# Redesigning an antibody against a Fukatsuia toxin

The starting design is an antibody Fv, with a heavy chain (HC) and a light chain (LC), set against a toxin from Candidatus Fukatsuia symbiotica. The structures and binding effects here all come from computation, not experiment.

Target: MIKSFRDKNLKLFYMESKRDRAIPATIERQLAKKLDMLAAAHNEQDLFIPTSNYYKRLSGQFDGLSSMRVNIQWRLMFQWKDGYAENIYLDPHQDT

Starting design: VH: QVQLQESGPGLVKPSETLSVTCTVSGGSISSYRIAWGWIRQPPGKGLEWIGSIFYSGFAYYNPSLKSRVTISVDTSKNQFSLKLSSVTAADTAVYYCARILLSTSEDVVSRLPDGFDHWGQGTLVTVSS VL: DIQMTQSPSTLSASVGDSVTITCRASQSVSNWLAWYQQKPGKAPKLLIYKASSLLSGVPSRFSGSGSGTEFTLTISSLQPDDFATYYCQQNFGFSSTFGQGTKLEIK

Here is the predicted structure of the unmutated complex.
């Protein structure tokens, strides 16, 4: 389930179908699909399926965050607590 | 004012694919507050959830049917459809399409599945030689 | 797989009675439970969602309670229109399961 968004543009995209220049038009359908998965999930185990989510809990400097792949260039970042995704934001794949 | 209508084949032969289409009127299938589902009821028996689909194309299915079932959305026709492969007599049922109302609470900023708040009339599909 | 078990399977009552139908989940579904009414030859109608929230237009004599694994539907002051089959449904995670139904018959 979703408790909160970090970024206002992502909240408006999901809740009101409002476009934003920071959200590429080419990823909008896949992004909505991944957010729907988060909204419908009650358990963290739900997020591991399908495996194309590449769902993982992060460590090190990102300790306490989880990630879910949107596509090759974009991922969702959030905290997962007690059935809720919190402070969700869209992150570009810039690190290797 | 939303209305749902199932359109199905009536009769399907064993081992073939059962296909049912739901046409939505009086509202748009492209609503972020709504998801869609398929439920069936064998004659004289209880309800069985088949699967559900969001506007985005995210679908999830009853584990007992998952290997045989596909649900899809056609936004250009305001329709969503069910395909069930390799049918047997056990798949004879009334097939319902229904709308899932997605709601928010004060403590949750999300679209949460509540229940099937609108149903079609149902269409009987019989699996027989 | 979350299984939903309703009791009783059949319930006989008179107009004006109060009745309770129970639904038990094989594991916790939090409050993600709905109740439906179905009459012969008709599609089900949603009555209650989130265990206790009454759908707009449903009479206040219908009430739901419970959380986790045990849930109840209570119908106070039964009317002739209330004689039907009732189903519970869990909506927890990427899953949904109906109970087997409870037939409420006129005595």

Numbering runs sequentially along each chain. In CDR-H2, HC Phe54, Ser56 and Phe58 lie along the target helix bearing Lys33, Asp36 and Met37. CDR-H3 reaches the target's N-terminus and Met15, while the LC gathers around target His42.

## HC S56N/R111E

HC Ser56 touches target Ala32 and Lys33 and hydrogen-bonds to Asp36; HC Arg111 has no steady partner. Together, the changes are predicted to weaken binding greatly. No reliable pose emerges. Asparagine may be too long for serine's niche, or glutamate may repel target Asp36.

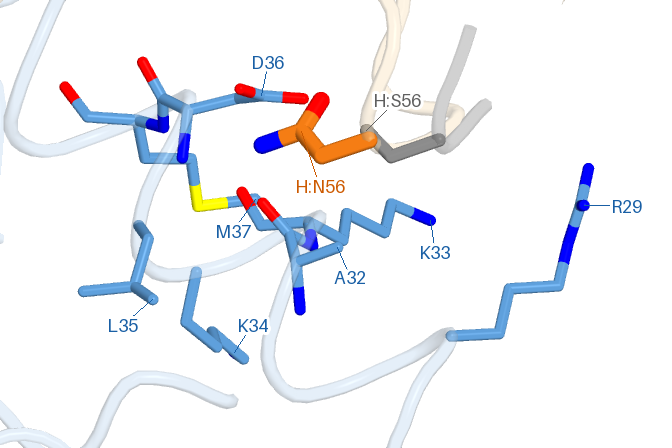
HC S56N overlaid on the earlier pose near target Lys33 and Asp36, with the old side chain gray, the new orange and the target blue. These views use one predicted model apiece and draw its polar contacts as dashes; the description keeps to bonds found in a majority of the models.

## HC F54R/F58G

HC Phe54 rests against target Asp36, and HC Phe58 against Lys33, Asp36 and Met37. Predicted affinity drops sharply. The mutant cannot be placed with confidence, plausibly because both rings covering the helix are gone.

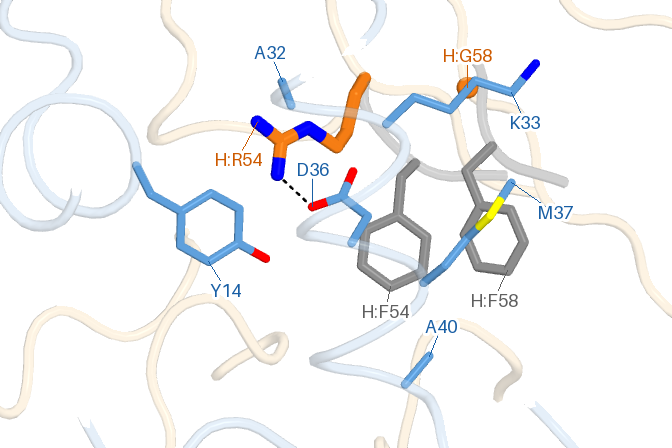
HC F54R/F58G beside target Lys33, Asp36 and Met37.

## HC V109M, LC F92L

HC Val109 contacts target Lys3, Phe5, Lys11 and Met15; LC Phe92 meets His42 and Asn43. Modelling suggests essentially unchanged binding, so the starting design stays. Methionine gains a backbone hydrogen bond to target Ile2 but leaves Met15, and leucine gives up Asn43. Gains and losses may cancel.

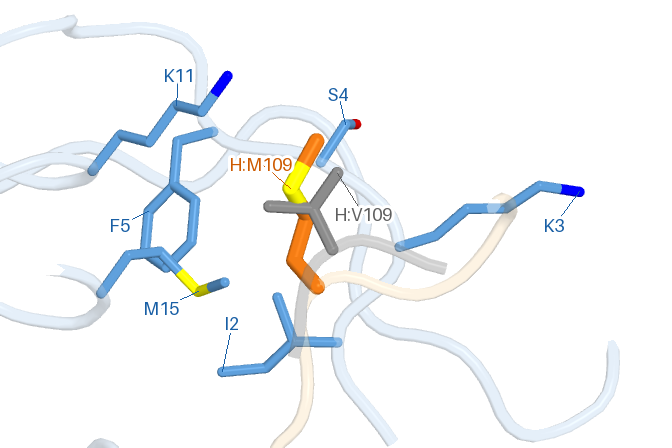
HC V109M among target Ile2, Phe5 and Lys11.

## HC T104S, LC N91L

HC Thr104 has no lasting target contact, and LC Asn91 only grazes target His42. The pair makes the binder stickier in the model and becomes the running best. HC Ser104 stays out of contact, but backbone hydrogen bonds now join LC Leu91 to target His42 and HC Arg111 to target Ala39. The benefit may be indirect, through how the loops settle.

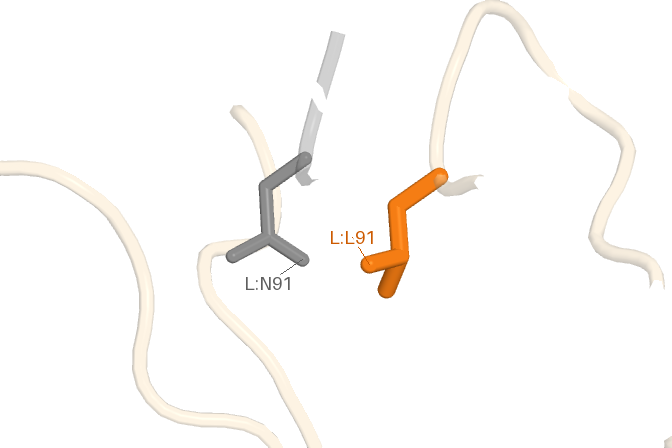
LC N91L, with no target residue close enough to draw.

## HC G57V/F58L

HC Gly57 skims target Arg29 and Lys33, next to HC Phe58 on the helix. This combination is predicted to bind far worse. Its pose is uncertain. Valine may strain a turn that suits glycine, and leucine lacks the ring's broad face.

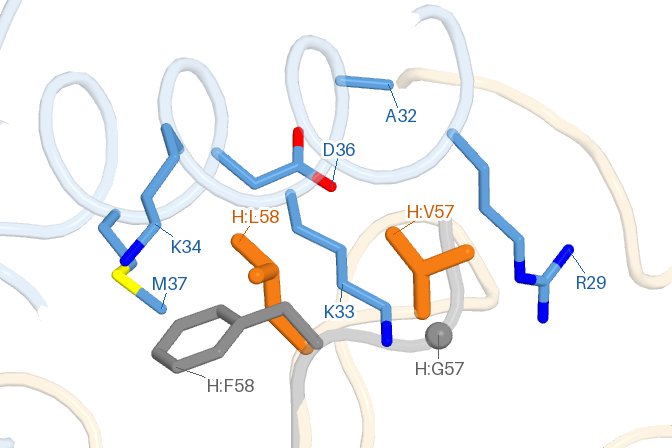
HC G57V/F58L overlaid on the earlier pose near target Arg29, Lys33 and Met37.

## HC V109I, LC F92Y

In the running best, HC Val109 touches target Tyr14 and Met15 and bonds to Ile2 backbone to backbone. LC Phe92 leans on target His42. Computed affinity rises, and both changes carry forward. Isoleucine keeps the bond and fits against target Ile2, Phe5 and Met15, while tyrosine hydrogen-bonds to Asn43. Fuller hydrophobic packing, the new polar link or both could be responsible.

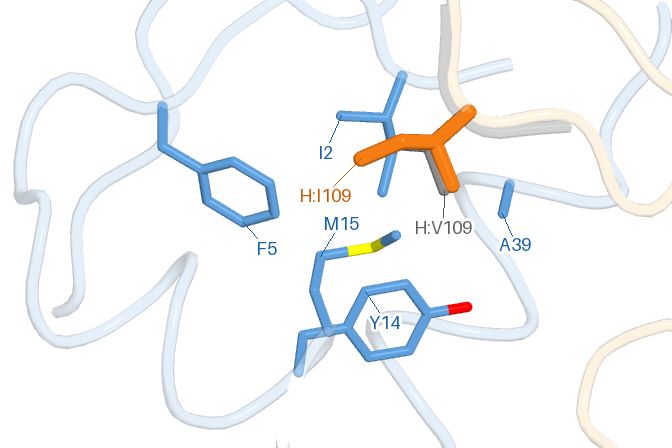
HC V109I among target Ile2, Phe5 and Met15.

## HC R111L, LC Y92V

HC Arg111 now lies against target Ala39 and Ala40 and forms a salt bridge with Asp36; LC Tyr92 holds His42 and Asn43. The prediction is for about the same binding, and the running best stands. Leucine preserves the packing and the backbone bond to target Ala39, while valine hardly reaches His42. Neither the salt bridge nor the Asn43 bond seems essential.

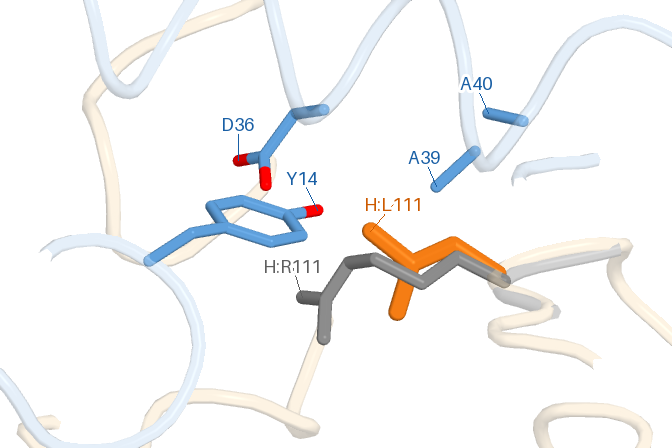
HC R111L beside target Asp36, Ala39 and Ala40.

## HC I109M/L112M

HC Ile109 sits against target Ile2, Phe5 and Met15, and HC Leu112 against Met1 and Ala40 through His42. These changes leave the modelled binder much less sticky. HC Met109 trades packing with target Ile2 and Met15 for Lys11, HC Met112 loses Ala41, and HC Arg111's backbone bond breaks. Methionine at 109 was tolerated earlier, so position 112 or the combination may be responsible.

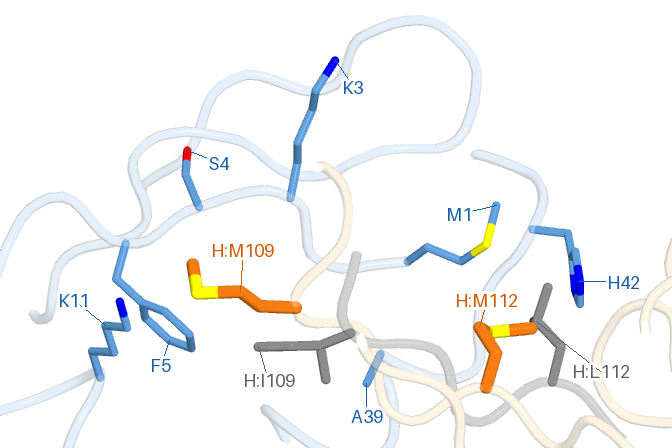
HC I109M/L112M near target Met1, Phe5, Lys11 and His42.

## HC I109F/S110R

HC Ile109 occupies the hydrophobic patch by target Phe5, and HC Ser110 touches Met1. The pair is expected to hurt binding badly. Both new residues keep the old partners, but LC Leu91 loses its bond to target His42. The extra bulk may disturb the neighboring loop, though the contacts explain little of so large a drop.

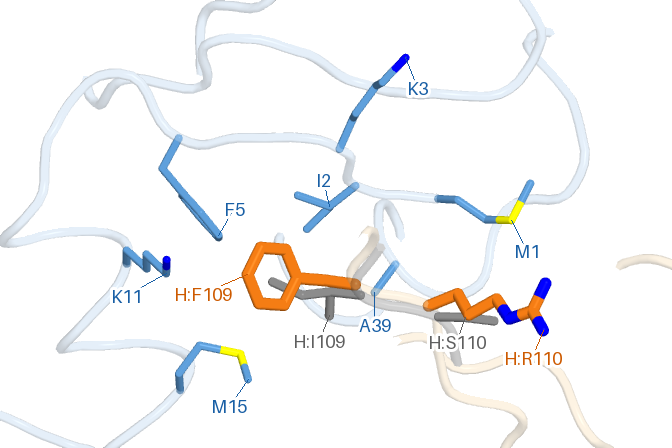
HC I109F/S110R near target Met1, Ile2, Phe5 and Met15.

## HC D107G/L112A

HC Asp107 has no regular partner, while HC Leu112 spans target Met1 and Ala40 through His42. Predicted affinity goes up, making this the running best. Glycine brushes target Lys3 and alanine keeps only Ala40. However, HC Val108 and LC Trp32 gain contact with target Met1, and HC Ile109 with Tyr14. A slimmer, more flexible loop may seat its other residues better.

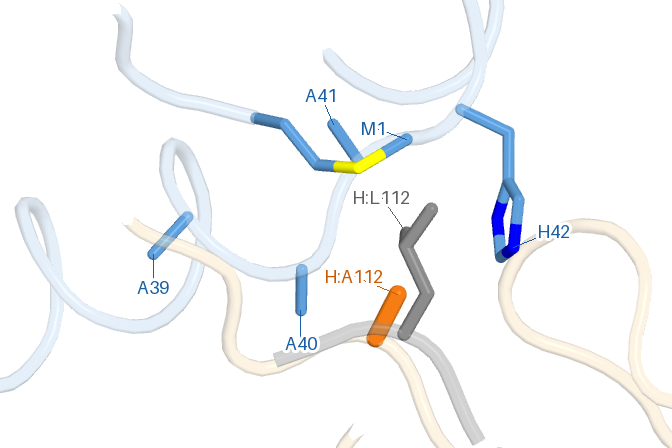
HC L112A beside target Met1, Ala40 and His42.

## HC I109V/A112G

HC Ile109 touches target Ile2, Phe5, Tyr14 and Met15; HC Ala112 touches Ala40. The calculation points to far poorer binding. Valine loses target Phe5 and Tyr14 despite a new backbone bond to Lys3, glycine loses Ala40, and HC Arg111's bond to Ala39 disappears. This trimming probably removes useful packing and loosens the loop.

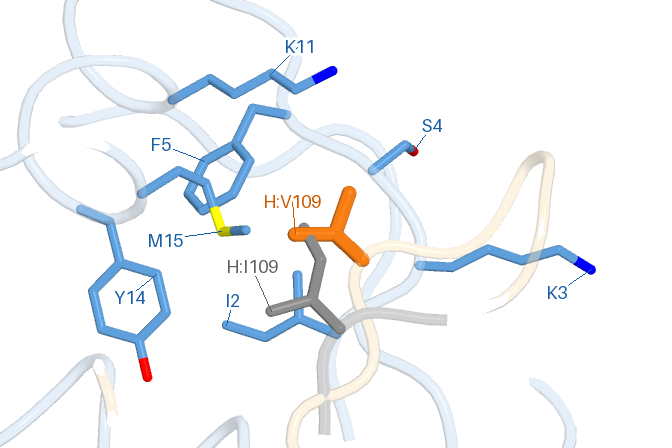
HC I109V among target Ile2, Lys3 and Met15.

## HC R33M, LC G93H

HC Arg33 just reaches target Ser17, and LC Gly93 hydrogen-bonds through its backbone to His42. The changes render the binder far less sticky in the model. Methionine only brushes target Met15, and histidine exchanges the His42 bond for one to Asn43. A side chain at LC 93 may displace a closely fitted backbone.

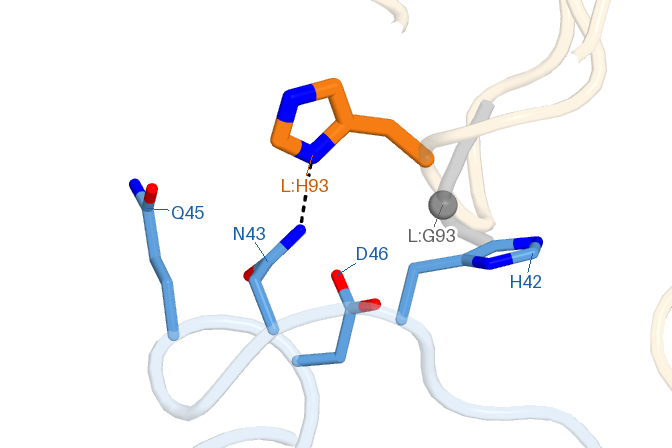
LC G93H near target His42 and Asn43.

## HC F58Y/I109L

HC Phe58 covers target Lys33, Asp36 and Met37, and HC Ile109 fills the patch by Phe5. These conservative swaps are predicted to worsen binding greatly. Tyrosine loses target Asp36, leucine loses Phe5, and LC Leu91's bond to His42 goes too. Exact shape seems to matter at one or both sites.

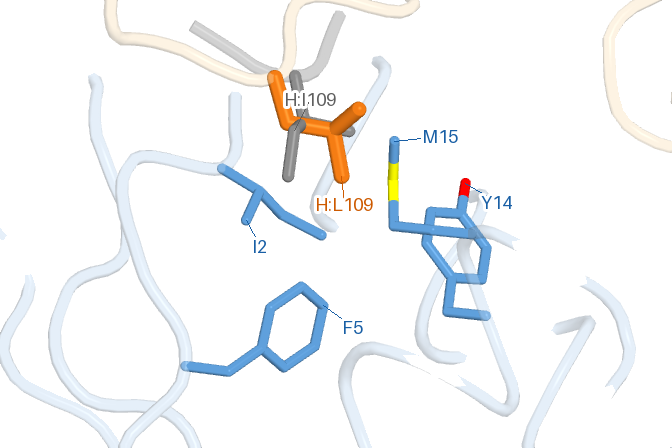
HC I109L among target Ile2, Phe5, Tyr14 and Met15.

## HC S56P, LC L91I

HC Ser56 hydrogen-bonds to target Asp36, and LC Leu91's backbone to His42. Computed affinity falls steeply. The pose shifts: proline ends up loosely near target Tyr14, Met15 and Ser17, isoleucine has no stable contact, and HC Phe54 and Phe58 leave Asp36. Proline cannot donate serine's hydrogen bond, which may help unseat the loop.

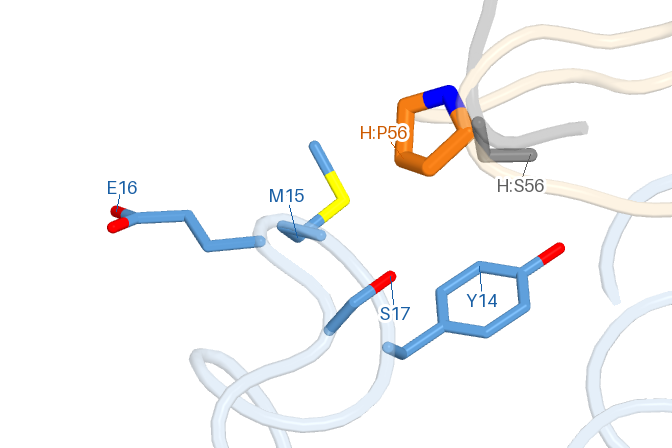
HC S56P near target Tyr14, Met15 and Ser17, with the old binder overlaid on the new pose.

## HC I109F, LC F94L

HC Ile109 nestles by target Phe5 and Tyr14, while LC Phe94 spans Met37, Ala40, Ala41 and Asp46. Modelling suggests poorer binding. The ring at HC 109 adds target Lys3 and Lys11 but loses Tyr14, and leucine retains only Asp46. Uncovering the helix's hydrophobic end is a likely cost.

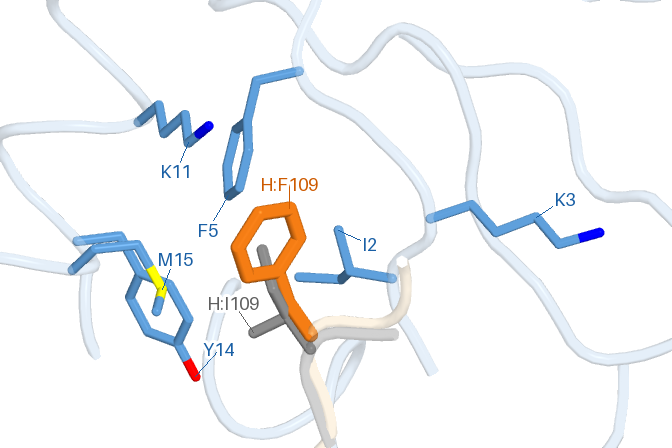
HC I109F among target Lys3, Phe5, Lys11 and Met15.

## HC R33Y/G57P

HC Arg33 lightly touches target Ser17, and HC Gly57 target Arg29 and Lys33. The pair makes the modelled binder much less sticky. Tyrosine grazes target Met15, proline grazes Arg29, and HC Ala112 loses Ala40. Such small contact differences explain little; proline may distort the CDR-H2 turn.

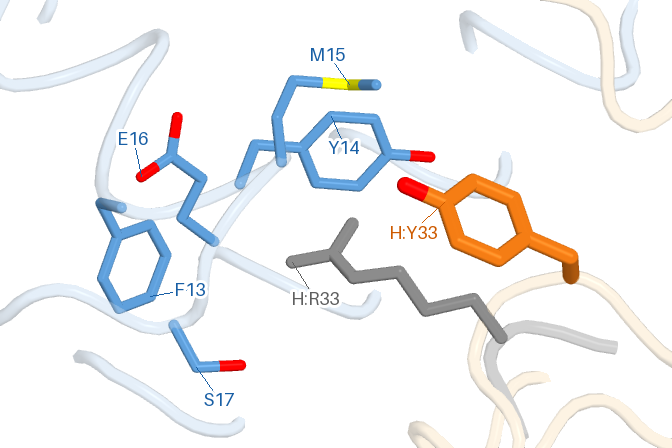
HC R33Y near target Met15 and Ser17.

## What this target wants

The best design carries HC T104S/D107G/V109I/L112A and LC N91L/F92Y. It has a confidently modelled interface and is predicted to bind far better than the start.

Final design: VH: QVQLQESGPGLVKPSETLSVTCTVSGGSISSYRIAWGWIRQPPGKGLEWIGSIFYSGFAYYNPSLKSRVTISVDTSKNQFSLKLSSVTAADTAVYYCARILLSSSEGVISRAPDGFDHWGQGTLVTVSS VL: DIQMTQSPSTLSASVGDSVTITCRASQSVSNWLAWYQQKPGKAPKLLIYKASSLLSGVPSRFSGSGSGTEFTLTISSLQPDDFATYYCQQLYGFSSTFGQGTKLEIK

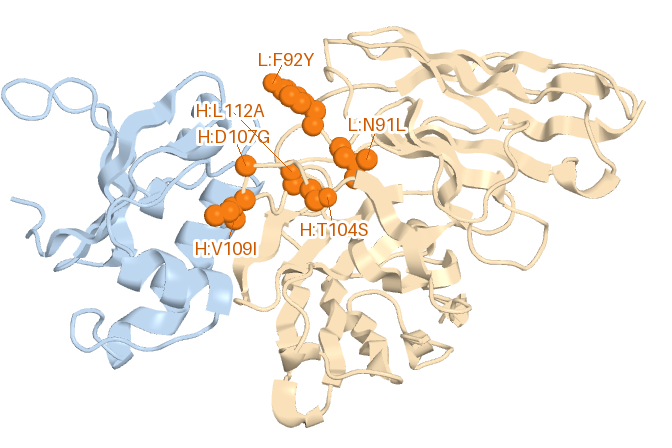
The final complex, with the target pale blue, the binder pale orange and the side chains that differ from the start as orange spheres.

Because changes came in pairs, single-position preferences are inferences. Along the target's Asp36 helix, the predictions favor phenylalanines at HC 54 and 58, a small hydrogen-bonding serine at HC 56 and glycine at HC 57. On the hydrophobic patch of target Ile2, Phe5, Tyr14 and Met15, they favor isoleucine at HC 109, with glycine at HC 107 and alanine at HC 112 nearby.

Around target His42, they favor LC Trp32, Leu91, Tyr92 and Gly93, with LC Phe94 covering target Met37 through Ala41. Backbone hydrogen bonds to target Ile2, Ala39 and His42 appear worth preserving, whereas HC Arg111's charge looks dispensable. The things to avoid are remodelling CDR-H2, crowding HC 109 and 110, stripping HC 112 to glycine, and replacing LC Gly93 or Phe94.